A binder for this site on a DUF3885 domain-containing protein from Actinomycetes has to satisfy two kinds of chemistry. The target's strands expose aromatic and aliphatic side chains that invite nonpolar cover, while acidic groups nearby need water or a polar partner. The variants of a 91-residue helical minibinder compared here all face that problem. All structures and changes in binding come from computation, with none measured in the laboratory.

Target sequence: MRFHSLPDSKRYPESEDEYATVLDRYNTILDELFAGTDVFVVTMDWSDTPTGPPGHPTPRQTLHPQGIHWWTESDQDDPDPEFHAHTRLYADRRRWNRNRLDGLLRAVTDEALVEVFVADTELRRIHHPYDGGADVILATPAERDRMRDRHTDWLSSHPAGL

Starting binder, which serves as the current lead at the outset: NYFDDSPAGRKRKNELEDSPLEVFLRAIRLIDRMRDLSKRLNAKKRKRYLKKTEKKFDKLFQALKDLGVADEILNGLESYYEAAVAEVKAQ

Predicted complex (target, then binder):
């Protein structure tokens, strides 16, 4: 189920007032999903080479310093190096608290970070923020339909907006 | 910290190995990689990469089913995959 971050499906905020709207919509949904529960906050780095480019801390490291390396997925089985990929996942477990992820959420809105996930410890509820909105998955159709009905004016009209 | 280097933190990290969340995130990263890489591949390589990605996705999807993941989550993941395949084929 896909929620838009701004009225009229506007994708990119152009003022601090619009950023406040983006964050309010994100946090309203996240709070309905996770209030009173623990969540995993997940971020990722990826590269075409095993070590990635040398240099400064990545945006992920700066914005998610609590993230502990969870695992690395290396895909090098094809002889064509263009197909090679290395993904590093980082997670922390925290009690959900409104507005404590605003730095990450703002970075997602600005396309500075793309792979951010918030999920409960049992994989029953998943929030995936992206630039212009969020994808939300709930474990049952009844839960999905109740959340949809509370926020019908935020829903995507796009056919892929599940 | 849930995943710290203490004995308890390492045990918690090991207990999440091959968990439903880990397998789900592997599937998401596979799909996102396919979308991203296809923009740089020629048509012949895109077709071959799409076929390889399908095989990997089917294994991860079956693993989620075997782990007892709820149907609503499986349907959402499959819909995301199908939309990404359609996007790649339209290039």
């Amino acid at each position: 189920m896909r929620f838009h971050s701004l009225p009229d499906s506007k994708r990119y905020p152009e003022s601090e007032d619009e950023y406040a709207t983006v964050l309010d919509r994100y946090n309203t949904i996240l709070d309905e999903l996770f209030a009173g529960t623990d969540v995993f906050v997940v971020t990722m780095d990826w590269s075409d080479t095993p070590t990635g480019p040398p240099g400064h801390p990545t945006p992920r490291q700066t914005l998610h310093p609590q993230g502990i390396h969870w695992w690395t997925e290396s895909d090098q089985d094809d002889p064509d190096p263009e197909f090679h990929a290395h993904t590093r996942l980082y997670a922390d477990r925290r009690r959900w608290n409104r507005n404590r992820l605003d730095g990450l959420l703002r970075a997602v809105t600005d396309e500075a970070l793309v792979e951010v996930f918030v999920a409960d410890t049992e994989l029953r509820r998943i929030h995936h923020p992206y630039d212009g909105g969020a994808d939300v998955i709930l474990a049952t159709p009844a839960e999905r339909d109740r959340m949809r009905d509370r926020h019908t004016d935020w829903l995507s009209s796009h056919p892929a907006g599940l | 910290n849930y995943f710290d280097d203490s004995p308890a933190g390492r045990k918690r990290k090991n207990e999440l190995e091959d968990s439903p969340l880990e397998v789900f995130l592997r599937a998401i990263r596979l799909i996102d990689r396919m979308r991203d890489l296809s923009k740089r591949l020629n048509a012949k390589k895109r077709k071959r990469y799409l076929k390889k990605t399908e095989k990997k996705f089917d294994k991860l999807f079956q693993a989620l089913k075997d782990l007892g993941v709820a149907d609503e989550i499986l349907n959402g993941l499959e819909s995301y995959y199908e939309a990404a395949v359609a996007e790649v084929k339209a290039q």

## Design 1: E22G

Set against the current lead, E22G is predicted to outperform it. In binder helix 2, E22 lies against target W70 and W71 and hydrogen-bonds to W70, whereas glycine only grazes W70. Binder E17 now reaches W71. Holding a carboxylate against these rings may cost more in lost hydration or crowding than the hydrogen bond repays. The edit is kept.

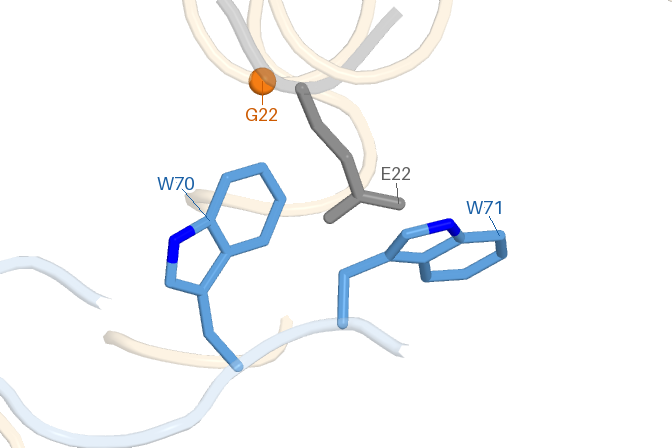
E22G beside target W70 and W71, with the old side chain in gray, the new in orange and target residues in blue. Throughout, dashed lines are the polar contacts of just the one model drawn; the text goes by what most predictions agree on, which may be fewer bonds.

## Design 2: A70M

Carrying A70M, the binder is expected to bind far more weakly than the current lead. This loop position rests on target A139, and methionine extends the contact to T140. Elsewhere, binder R33 loses hydrogen bonds to the target backbone at E73 and S74, suggesting that the extra bulk shifts how the binder sits. Alanine stays.

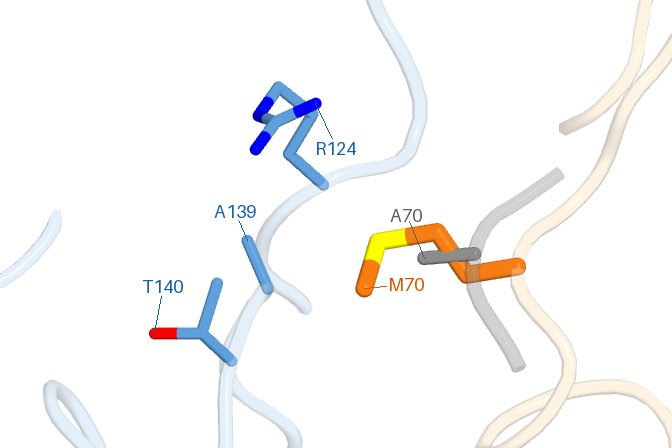
A70M with target R124, A139 and T140.

## Design 3: E17V/R33F/V69W

Predicted affinity for the E17V/R33F/V69W variant stays about the same. In helix 2, R33 gives up its backbone hydrogen bonds and a salt bridge to target D75, and phenylalanine lies against target W46 and A85. Binder V17 still meets target W70 and W71, while loop position 69 moves from target L123 to I126. New nonpolar contact may offset the polar losses. The edits are set aside.

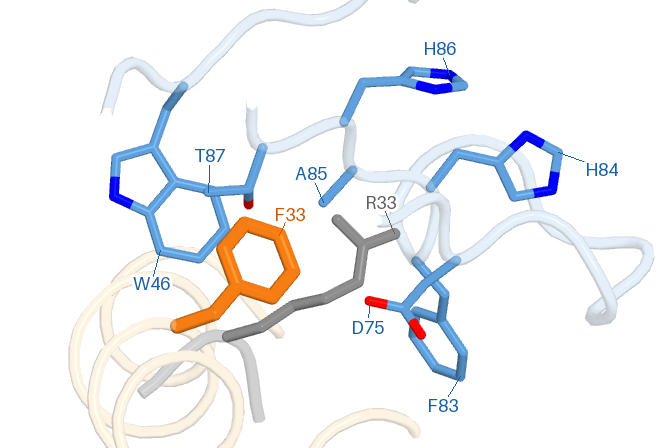
R33F among target residues including W46, D75 and A85.

## Design 4: K13T/E17V/D32N

For K13T/E17V/D32N, computed affinity shows a decline from the current lead. In helix 1, position 13 trades target I68 for W70, and position 17 loses target W70 but retains W71. In helix 2, N32 replaces a like-charge approach to target E115 with a hydrogen bond. That apparent benefit may be outweighed by changes around helix 1 and the binder's N-terminus, which loses hydrogen bonds to target Q66 and R93. None of the edits is kept.

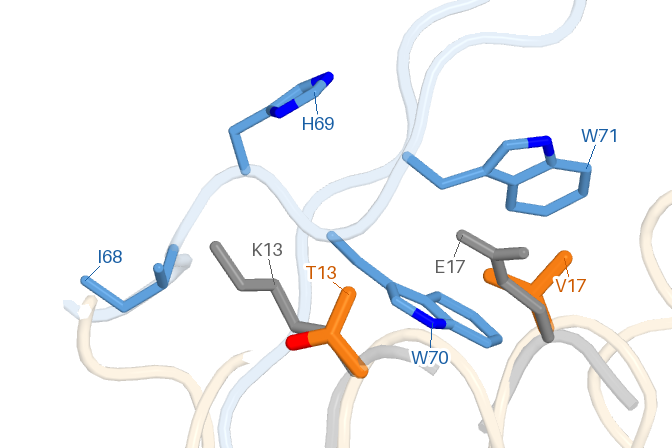
E17V and K13T with target I68, H69, W70 and W71.

## Design 5: R29G

As a result of R29G, the binder gains predicted affinity. R29, in helix 2, lies across target M44, T87 and L89 and forms a salt bridge with E115. Glycine gives up nearly all of this, but binder I28, L30 and D36 now meet target M44, E73 and W46, respectively. Removing a long, charged side chain plausibly lets the helix settle against the strands. This design becomes the current lead.

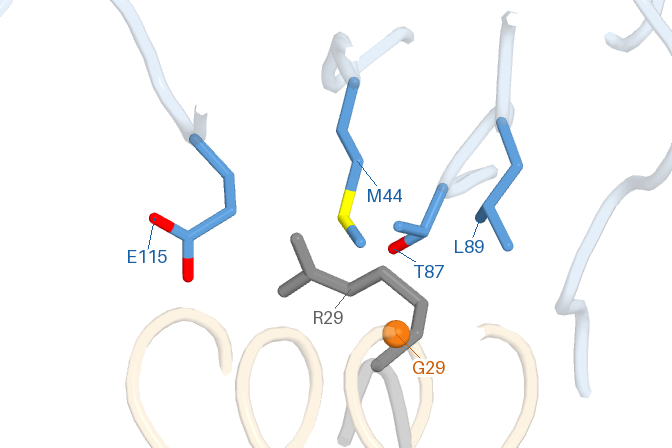
R29G with target M44, T87, L89 and E115.

## Design 6: G76W

Applied to the current lead, G76W is predicted to be roughly neutral for binding. Glycine in helix 4 scarcely reaches target I137, whereas tryptophan covers target F117, H128, D135 and I137 and hydrogen-bonds to D135. Binder Y80 loses its hydrogen bond to target E115, but the contacts do not clearly explain why so much new packing brings no gain. The current lead is unchanged.

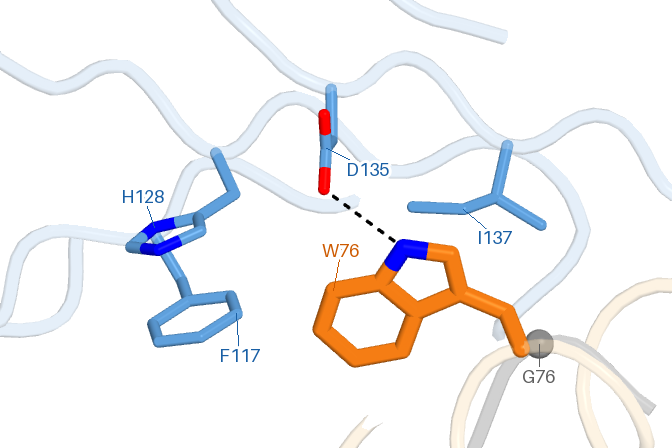
G76W with target F117, H128, D135 and I137.

## Design 7: K45T

In modelled binding, K45T roughly matches the current lead. K45, in helix 3, forms salt bridges with target D80 and E82, and threonine retains only the contact with target F83. Ion pairs at a loop may barely repay the cost of displacing water, which would explain the tolerance. Lysine stays.

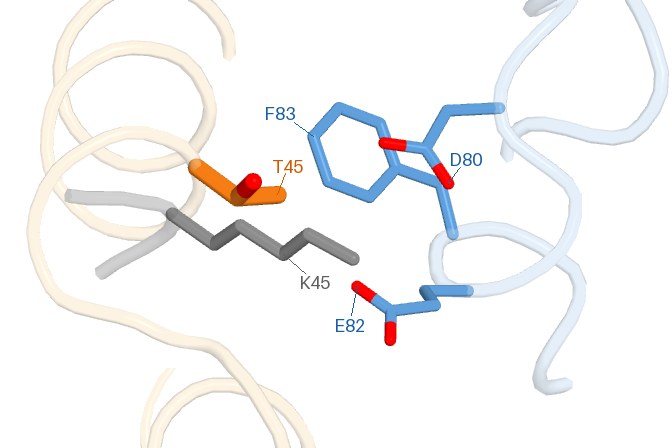
K45T with target D80, E82 and F83.

## Design 8: Y2D/K13R/L21V

With Y2D/K13R/L21V, the binder is expected to bind much as the current lead does. Near the N-terminus, replacing Y2 removes contact with target F40 and a hydrogen bond to R93. Binder R13 adds target I68 to its W70 contact, and V21 in helix 2 adds target T121 and L123 to F40. Losses and gains may cancel, and the set is not adopted.

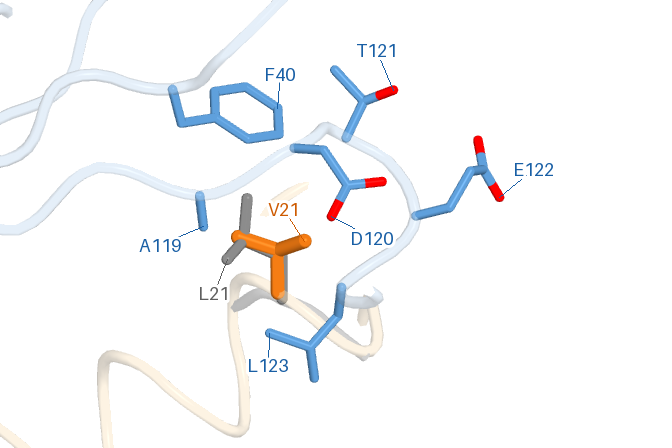
L21V among target residues including F40, T121 and L123.

## Design 9: K13R/Y49L/G76W

Predicted affinity goes up for the K13R/Y49L/G76W variant. R13 again spans target I68 and W70, and W76 again covers the patch around target F117 and hydrogen-bonds to D135. In helix 3, L49 preserves contact with target F83 but lacks the tyrosine's hydrogen bond to D75.

G76W alone is neutral in the predictions, K13R appears earlier in a neutral set, and Y49L has no separate test. The gain could therefore come from one edit or from their cooperation. All three are carried forward.

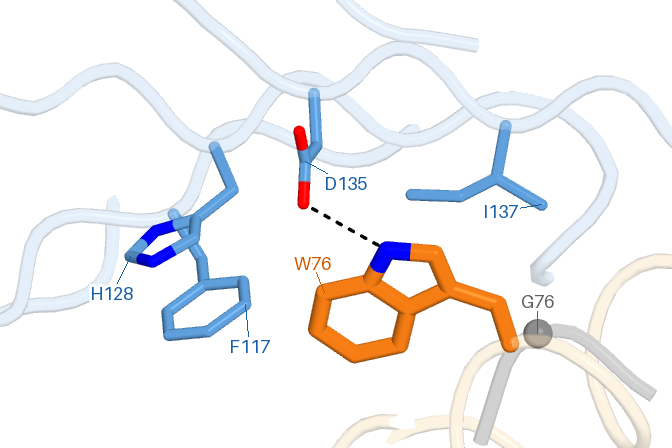
G76W beside target F117, H128, D135 and I137.

## Design 10: L37V

For L37V, computed affinity shows no real departure from the current lead. Leucine in helix 2 rests on target W46, F83 and A85, while the shorter valine only brushes the loop bearing F83 and A85. A new hydrogen bond from binder R40 to the backbone of target E82 may compensate. Leucine is retained.

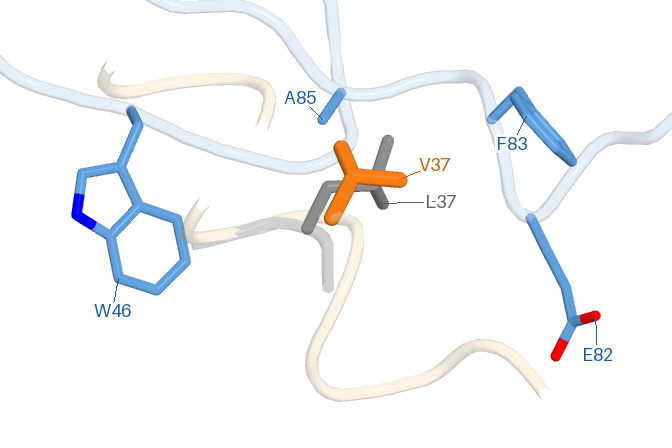
L37V with target W46, E82, F83 and A85.

## Design 11: R13Y/G22F/G29L

As a result of R13Y/G22F/G29L, predicted affinity falls. Y13 finds no stable partner where arginine meets target I68 and W70. In place of the glycines, F22 presses on target W70, W71 and L89, and L29 on a patch including target M44, T87 and L89. The added bulk may hold helix 2 away from the strands, although its effect cannot be separated from the loss of R13. The edits are dropped.

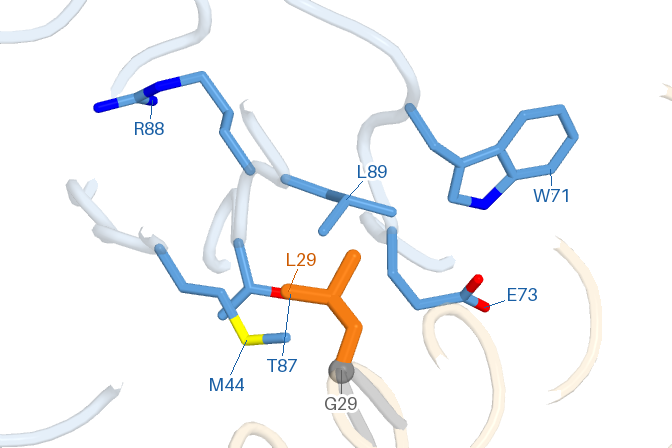
G29L with target M44, W71, E73, T87, R88 and L89.

## Design 12: L30I/E72L/I73F

Applied to the current lead, L30I/E72L/I73F has little effect on modelled binding. I30 keeps the leucine's contact with target E73. In helix 4, L72 forfeits the salt bridge to target R144, while F73 extends the isoleucine's reach to target R125, L138 and A139. Binder W76 loses target F117 and H128, so the neighboring aromatics may compete for room. The current lead stands.

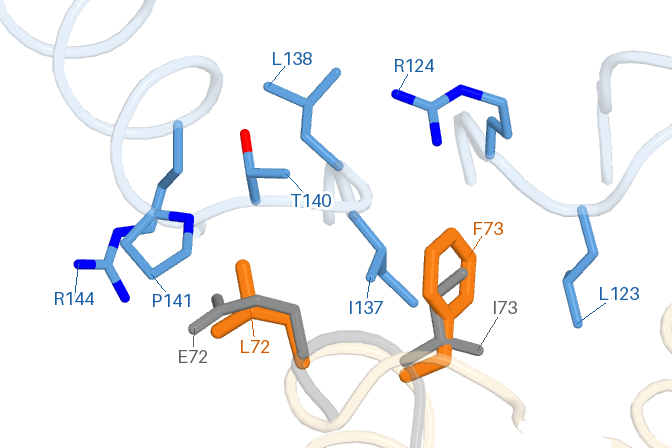
I73F and E72L among target residues including L123, I137, P141 and R144.

## Design 13: F24L

F24L is predicted to stand about level with the current lead. Phenylalanine in helix 2 touches target F117, L123 and I126, and leucine reaches only L123. Other binder residues also cover this nonpolar patch, perhaps making the ring dispensable. The edit is not kept.

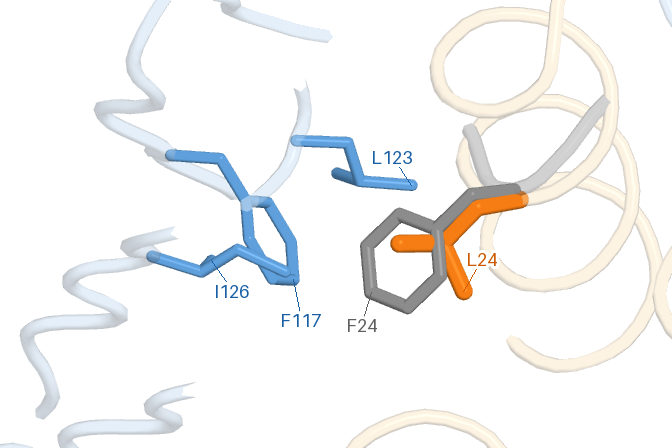
F24L with target F117, L123 and I126.

## Design 14: E17K/G29A/D32S

Carrying E17K/G29A/D32S, the binder is expected to differ little in affinity from the current lead. K17 still lies against target W70 and W71 despite the reversed charge. A29 makes firmer contact with target L89 than glycine does, and S32 remains beside target E115 without the like charge. A methyl group appears to fit at position 29, at least in this combination. The set is left behind.

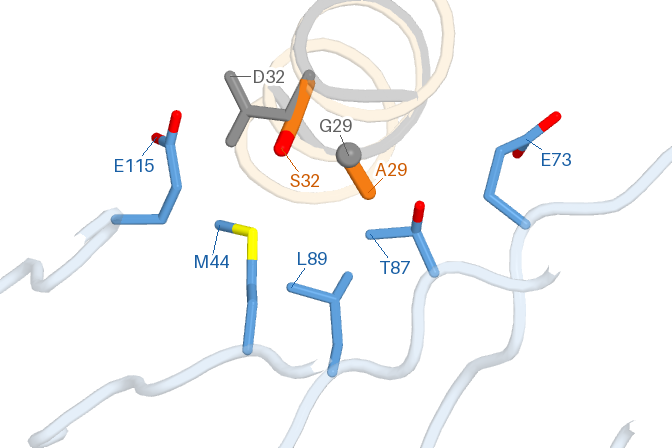
G29A and D32S with target M44, E73, T87, L89 and E115.

## Design 15: I28V

Predicted affinity for the I28V variant is essentially unchanged. Both side chains reach target M44 and F117 from helix 2, so the extra carbon of isoleucine seems to contribute little. Isoleucine stays.

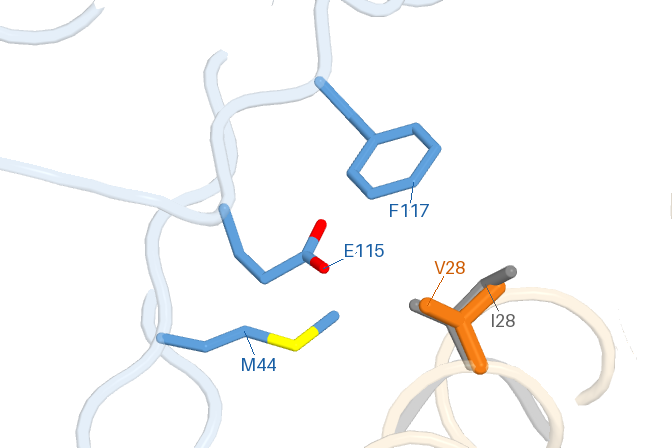
I28V with target M44, E115 and F117.

## Design 16: L16M

For L16M, computed affinity remains close to that of the current lead. Leucine and methionine both rest on target W70 from helix 1, and either apparently supplies adequate nonpolar cover. The edit is not adopted.

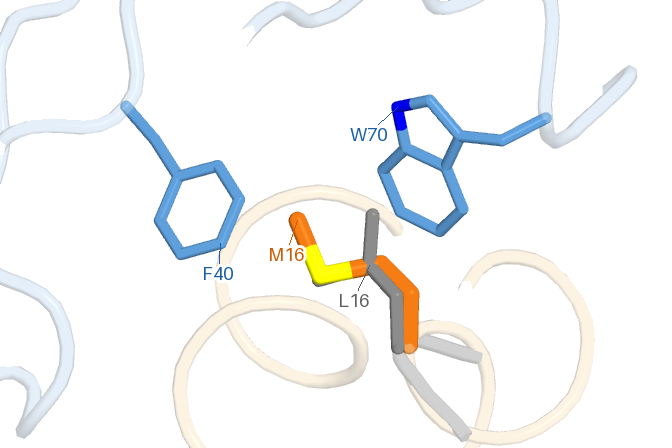
L16M with target F40 and W70.

## What the target asks of a binder

The best design overall is Design 9, which carries K13R/E22G/R29G/Y49L/G76W relative to the start. It is predicted to bind far better than the starting binder, and its interface is modelled with confidence.

Final sequence: NYFDDSPAGRKRRNELEDSPLGVFLRAIGLIDRMRDLSKRLNAKKRKRLLKKTEKKFDKLFQALKDLGVADEILNWLESYYEAAVAEVKAQ

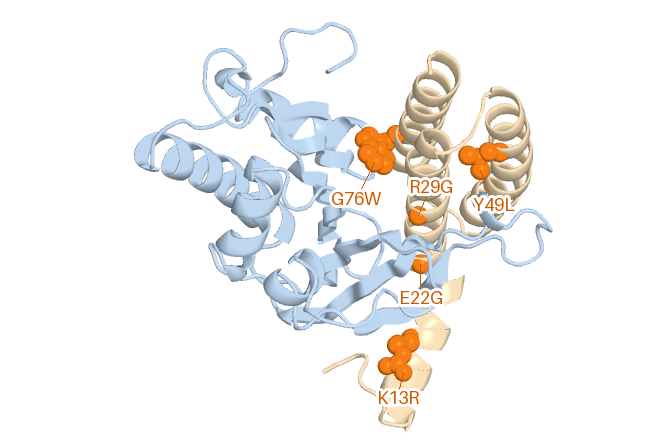
The final complex, with the target in pale blue, the binder in pale orange and side chains that differ from the start as orange spheres.

The predictions favor a helix 2 that leaves room for the target's strands. Glycine at binder positions 22 and 29 has the clearest support, since each improves predicted binding as a single edit despite removing a polar interaction. Around them, nonpolar F24, L25 and I28 cover target V42, M44, W70, F117 and I126, and somewhat smaller nonpolar side chains are tolerated at positions 24 and 28.

On the flanks, binder Y2 and F3 cover target F40, and binder I73 meets target L123 and I137. The predictions favor R13, L49 and W76 as a group, placing a long side chain across target I68 and W70, an aliphatic one on F83, and a hydrogen-bonding aromatic beside F117 and D135. Basic binder residues R40, K45, R48, K52 and K56 complement the target's acidic groups, although the salt bridges of K45 appear expendable.

The predictions argue against methionine in place of the small binder A70, against glutamate at position 22 or arginine at 29, and, less directly, against bulky nonpolar residues at those two positions. Both sets that put threonine or tyrosine at position 13 also fare worse, so a long basic side chain is the safer choice there. Added contact alone is a poor guide to predicted affinity at this site, where a side chain seems to matter most for how it lets the rest of the binder sit.